A tryptophan at the very end of the target chain is the most distinctive residue of this site, exposing a broad aromatic ring near two methionines and several acidic side chains. The target is a DUF5071 domain-containing protein from Anoxybacillus, and the binder is a helical minibinder of 93 residues. All structures and changes in binding described here are computed, not measured.

Target sequence: MELSEVKRLMKNLSWNMPQEVQLSAIRELTTIDDEYTPLLIQDTEKHCWENAVKVLNKIGYPRNRLAIPCLIELMQDMNWPGVPTAIEILKSIDKSVIVPHIEASLIKAAEDDDRMWIGGIQRLIDILQISESDFHDKEVYKLLKLSDW

Starting binder: RLRRLRKAVPRAFRRALNRVLDALRERAEARGFTEEKKFEIKQQILPILYERFRGLFKEESLEEGPAVVEERASKMTPEEKRAIFERAVEILQ

Backbone model:
């Protein structure tokens, strides 16, 4: 599927579209090239994200691997659309795959002074049952102390 | 790229929000709430703060400088902070 068709279908993920249009877009977007999977979140707005994460869930791992950073980006606000399904996707992937992405996100969040994102990541690792011993870099684990709550 | 997920929430605004959240966390800790309950309270508070924070700043002012944004956010009164916290607790009861 070409990029121009992917972008057209992504507009149909909006909650503002008729239900049948949304469901059709979800089904068709499961066939996209793996390199386009991050665009489902990066190149859309909040009213698309619940359906975008449903597409990523239907695609499954390892095809959705390039979107893992985007799923962790949603932890910036645990009230954002798609968060529950994003957590389910991340729970279904081996911890050894997820932990490096969590570490990268914590470093980025700390550099940006994004304490809300660090707080969301703390909640995520609690749900995923990731402990300090699972971290490759224990100094990155300490960044969780910067959490907003 | 990934920063597009934050289009309407610049770093200065998030920093000011964290300042208010810290003050509200102290109220939750004084109540002796569990970590799970504190998280639930935070999730009720955030939409209220987003709305009130936008009311304290013009959108174009959020781009000017962190100190200006933080100064305006720091003018939120103790009464306002208390009201937001109590509303969140009431909703969860």
């Amino acid at each position: 599927m070409e990029l121009s068709e992917v972008k057209r279908l992504m507009k149909n993920l909006s909650w503002n579209m008729p239900q049948e249009v949304q469901l059709s877009a979800i089904r068709e977007l499961t066939t996209i090239d793996d390199e386009y999977t991050p665009l489902l979140i990066q190149d859309t707005e909040k009213h698309c994200w619940e359906n975008a994460v449903k597409v990523l869930n239907k695609i499954g791992y390892p095809r959705n691997r390039l979107a893992i950073p985007c799923l962790i980006e949603l932890m910036q606000d645990m009230n954002w659309p798609g968060v529950p399904t994003a957590i389910e996707i991340l729970k279904s992937i081996d911890k050894s795959v997820i932990v490096p992405h969590i570490e990268a996100s914590l470093i980025k969040a700390a550099e940006d002074d994004d304490r809300m994102w660090i707080g969301g990541i703390q909640r995520l690792i609690d749900i995923l049952q990731i402990s300090e011993s699972d971290f490759h870099d224990k100094e990155v684990y300490k960044l969780l102390k910067l959490s907003d709550w | 790229r990934l920063r597009r997920l934050r289009k309407a929430v610049p770093r200065a605004f998030r920093r000011a929000l964290n300042r208010v959240l810290d003050a509200l966390r102290e109220r939750a800790e004084a109540r002796g709430f569990t970590e799970e309950k504190k998280f639930e309270i935070k999730q009720q508070i955030l939409p209220i703060l987003y709305e009130r924070f936008r009311g304290l700043f013009k959108e174009e002012s959020l781009e000017e400088g962190p100190a200006v944004v933080e100064e305006r956010a720091s003018k939120m009164t103790p009464e306002e902070k208390r009201a937001i916290f109590e509303r969140a607790v009431e909703i969860l009861q």

Each trial makes one mutation in the incumbent, the best design so far, and is judged against it.

Binder R11, in helix 1, rests against target D112. What does R11N do?

Result: Predicted binding is weaker, and the variant cannot be placed reliably on the target. Asparagine may lack the reach and positive charge suited to this acidic patch.

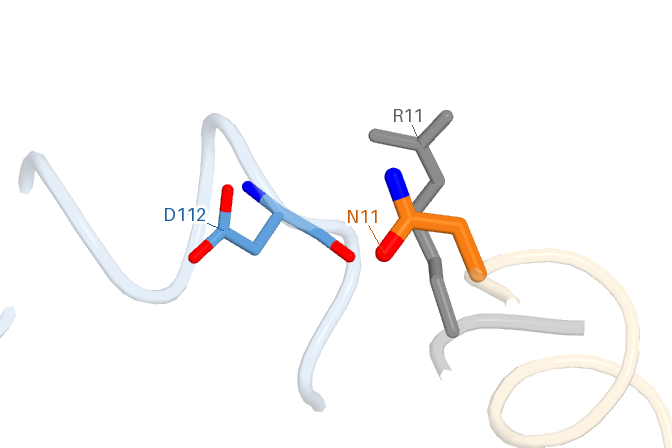
R11N is shown near target D112, with the old side chain gray, the new one orange and target residues blue. Dashes in these pictures mark polar contacts in a single prediction; the description keeps to bonds found in a majority of the models.

Binder L17, also in helix 1, has no consistent contact with the target. How does L17F fare?

Result: It underperforms in silico, with no dependable pose to explain why. The larger ring might disturb the binder's own packing.

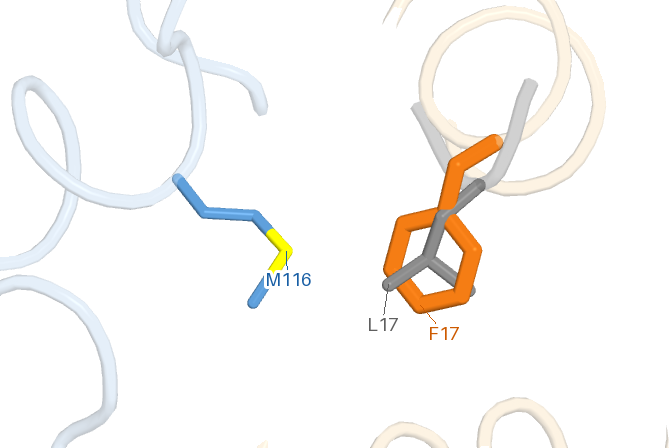
L17F is shown with target M116.

Binder P10 lies in helix 1 without a steady partner on the target. What follows from P10D?

Result: The mutation is predicted to boost binding and is carried forward. The aspartate forms a salt bridge with target K46 and touches W80. The pose shifts, and binder R3 and R6 pair with target D43 and E45. Both the new charge and the removal of a helix-straining proline may contribute.

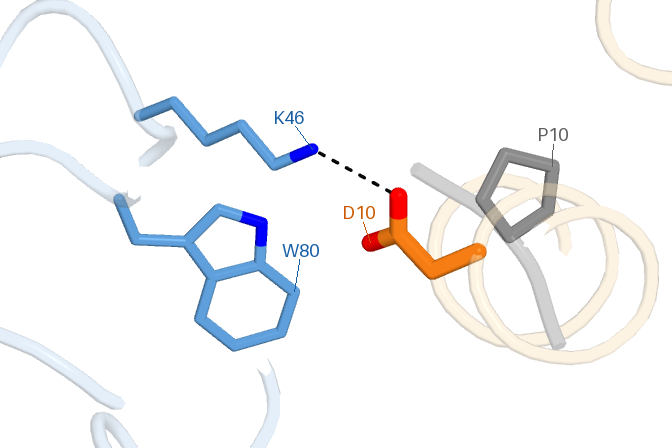
P10D is shown with target K46 and W80.

In helix 2, binder L46 leans on target M116. Does L46K help or hurt?

Result: It is expected to hurt. The lysine still touches M116 and gains a salt bridge with target D77, but binder R3 loses its bridge to target D43. The new pairing probably fails to repay the cost of putting a charge in a nonpolar contact.

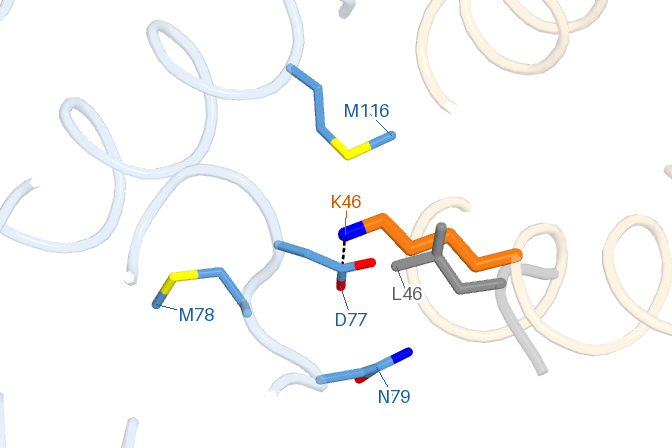
L46K is shown with target D77, M78, N79 and M116.

Binder N18, in helix 1, lies against target R115. What happens with N18Q, which adds one methylene group?

Result: Predicted binding is far stronger, and this variant becomes the incumbent. Glutamine hydrogen-bonds to the backbone of target D113, R115 and M116 while packing against the latter two. The extra length apparently brings the same amide within reach of the main chain.

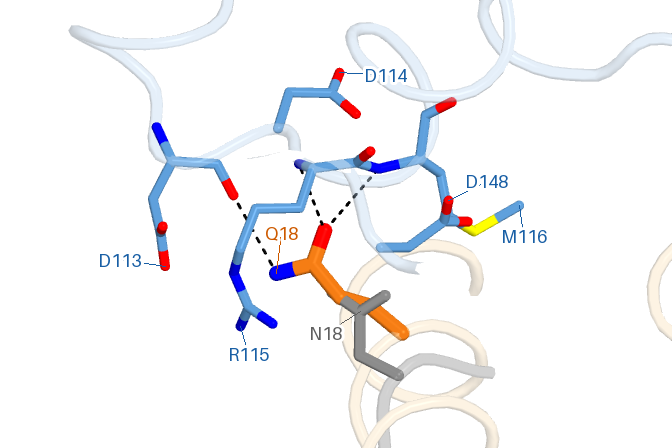
N18Q is shown with target D113, D114, R115, M116 and D148.

Binder I41, in helix 2, contacts the target's terminal tryptophan, W149. How does I41V compare?

Result: The variant is predicted to bind worse. Valine still meets the ring, but being smaller it probably fits less snugly. Elsewhere, binder Y50 loses its hydrogen bond to target D77, while binder Q43 gains one to target N79.

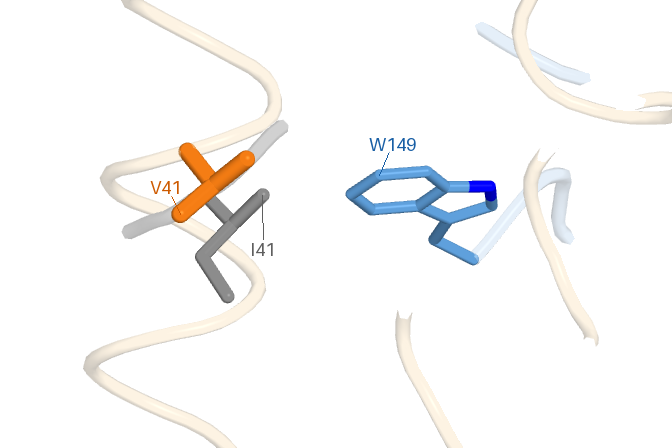
I41V is shown with target W149.

In the incumbent, binder R11 hydrogen-bonds to the backbone of target D112 and touches D114. What is the effect of R11L?

Result: It is predicted to diminish binding. Leucine touches both aspartates, but its side chain cannot donate a hydrogen bond. Together with R11N, this suggests that the acidic patch prefers a long, positively charged donor.

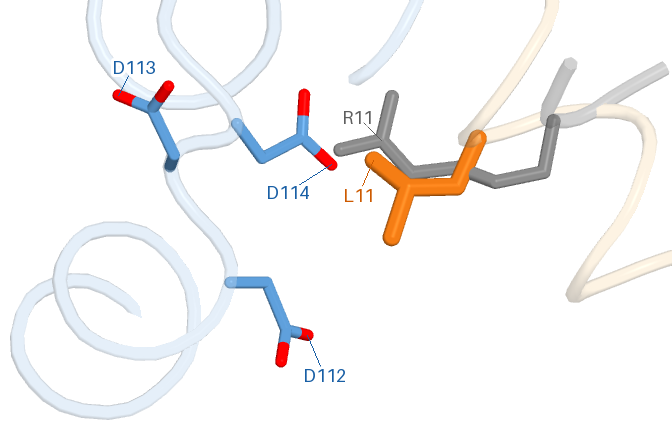
R11L is shown with target D112, D113 and D114.

What if L46E places an acid where the binder's leucine meets target M116?

Result: Predicted binding is far weaker, and no trustworthy pose emerges. Both charges tried here trail leucine, which points to a nonpolar preference. Glutamate may also be repelled by nearby target D77.

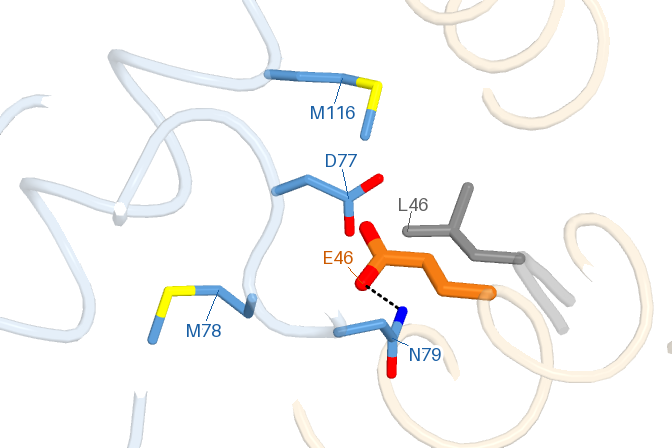
L46E is shown with target D77, M78, N79 and M116.

Binder R25, in helix 1, lies against target W149. How does R25M perform?

Result: It underperforms by a wide margin in silico, and its placement is uncertain. Methionine keeps a long side chain but lacks the flat, charged group that may favor the ring and the acidic end of the target chain.

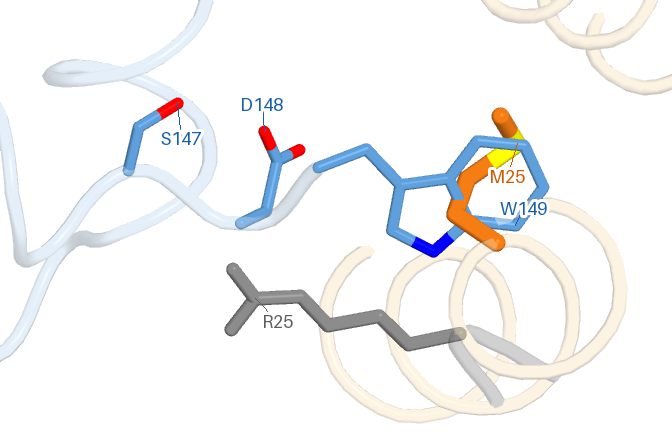
R25M is shown with target S147, D148 and W149.

One helical turn along, binder A28 also touches target W149. What comes of adding a hydroxyl through A28S?

Result: The variant is predicted to bind much worse. Serine only grazes the tryptophan, and binder L21 and F85 lose their packing against it. Even a small polar group seems to unsettle this pocket.

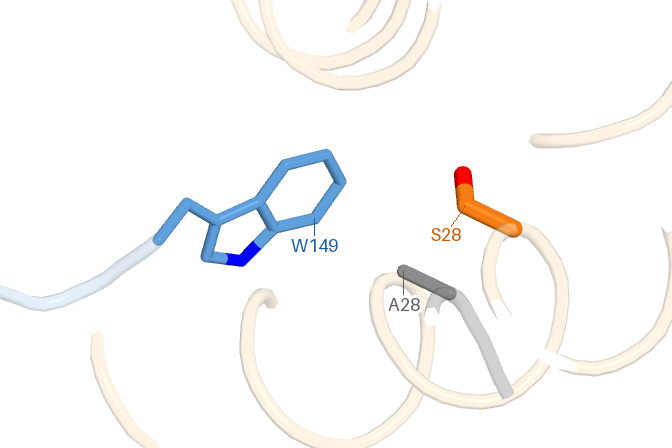
A28S is shown with target W149.

Binder L21, in helix 1, touches target M116 and W149, and its backbone hydrogen-bonds to W149. What does L21E do?

Result: It is expected to hurt greatly. There is no reliable pose to inspect, but burying a carboxylate between methionine and tryptophan would probably be costly.

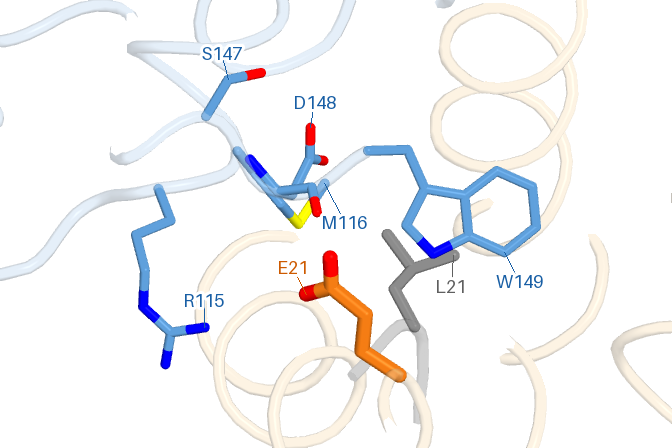
L21E is shown with target R115, M116, S147, D148 and W149.

Binder D10 forms a salt bridge with target K46. How does D10A fare?

Result: Predicted binding is much weaker. Alanine makes no lasting contact, and binder R3 and K7 lose contacts with target Q42, D43 and E45. Since alanine suits a helix well, the benefit of aspartate probably owes much to its charge, beyond simply replacing proline.

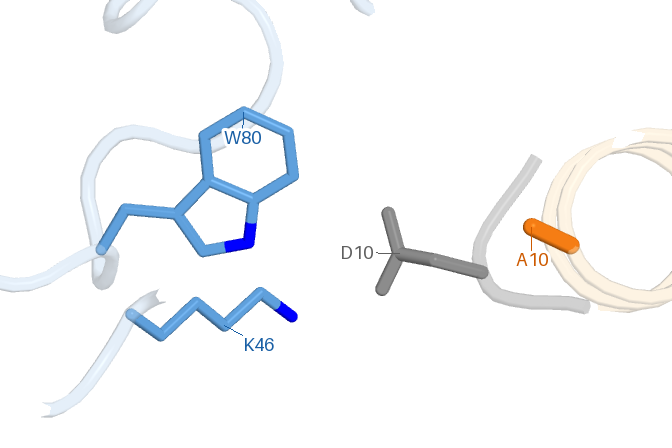
D10A is shown with target K46 and W80.

Binder F39, in helix 2, sets its ring against target M78 and R123. What follows from F39E?

Result: The mutation is predicted to diminish binding sharply. Glutamate makes no salt bridge with R123 and merely brushes target W149, while contacts along binder helix 1 rearrange. Loss of the ring's broad packing surface is a likely cause.

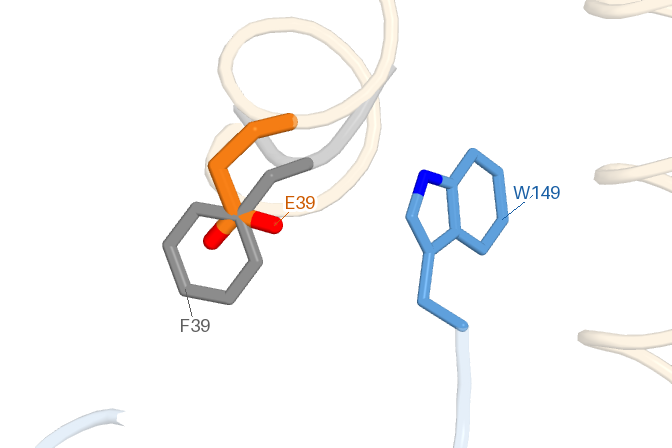
F39E is shown with target W149.

How does F39N compare, with a neutral amide replacing the binder ring that touches target M78 and R123?

Result: It too is predicted to bind far worse. Asparagine finds no steady partner, binder E36 loses its salt bridge with target R123, and binder L46 parts from target M116. Negative charge alone therefore seems unlikely to explain the F39E outcome.

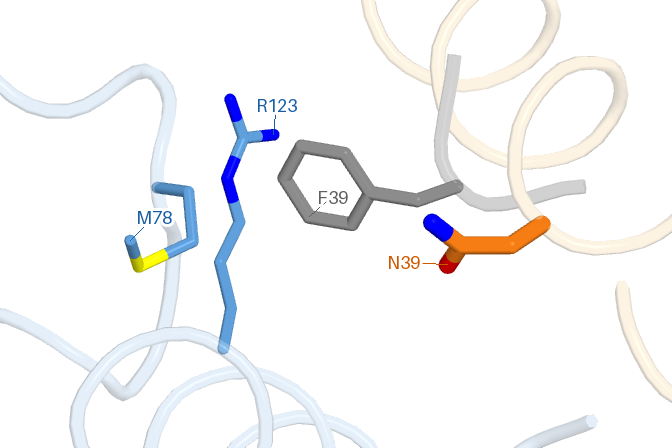
F39N is shown with target M78 and R123.

Binder P47 sits within helix 2, against target N79. What happens with P47K?

Result: It outperforms the incumbent in silico and takes its place. Lysine keeps the N79 contact, and binder Q43 replaces Y50 as a hydrogen-bond partner of target D77. The lysine makes no new salt bridge, so the gain may come from relieving the helix of a proline.

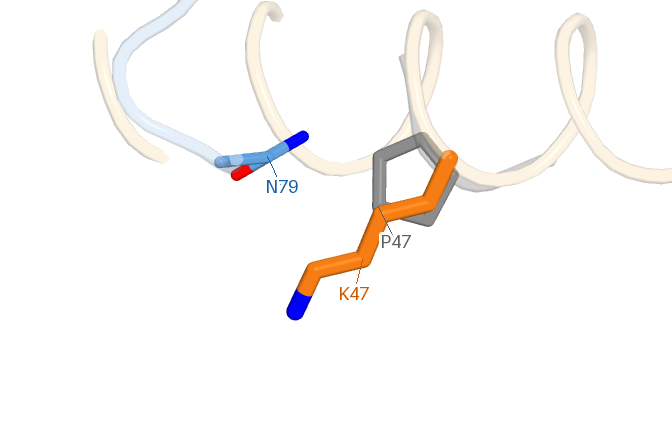
P47K is shown with target N79.

Binder F39 still rests on target M78 and R123. Does F39K help or hurt?

Result: It is expected to hurt severely. Lysine forms a salt bridge with target D126 but gives up the ring's contacts. Acidic, neutral and basic replacements all trail phenylalanine, suggesting that bulky nonpolar packing is what matters here.

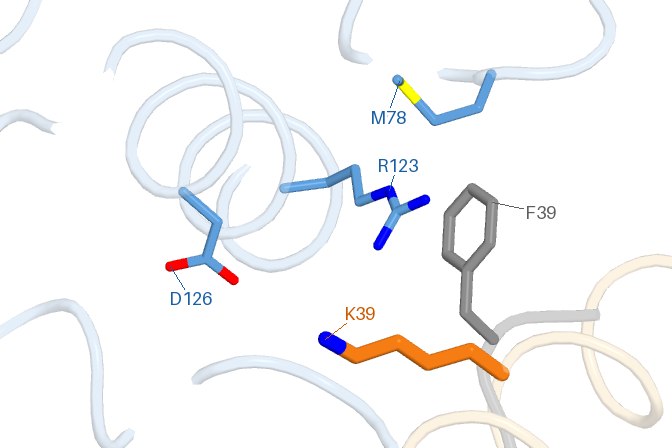
F39K is shown with target M78, R123 and D126.

The best design of the series carries P10D, N18Q and P47K, and is predicted to bind far better than the start.

Final binder: RLRRLRKAVDRAFRRALQRVLDALRERAEARGFTEEKKFEIKQQILKILYERFRGLFKEESLEEGPAVVEERASKMTPEEKRAIFERAVEILQ

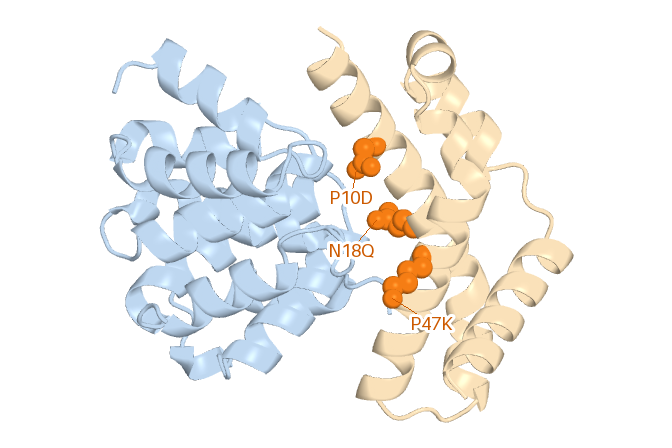
The final complex is shown with the target pale blue, the binder pale orange and the side chains that differ from the start as orange spheres.

The predictions favor a binder that surrounds target W149 with a close-fitting, largely nonpolar pocket. Binder L21, R25, A28 and I41 each outrank the replacement tried, and K42, I45 and F85 also line the ring. Nearby, the preferred binder residues are an aromatic one at position 39, against target M78 and R123, and a nonpolar one at 46, against target M116.

Along binder helix 1, the predictions favor well-matched polar groups: an acid at 10 for target K46, arginine at 11 for target D112 and D114, and glutamine at 18 to reach the target backbone. Proline is less favored than aspartate at 10 or lysine at 47. The changes to avoid, by these predictions, are adding a bulky ring at 17, shrinking the nonpolar residues around the tryptophan or making them polar, and trading nonpolar packing at 39 or 46 for a salt bridge.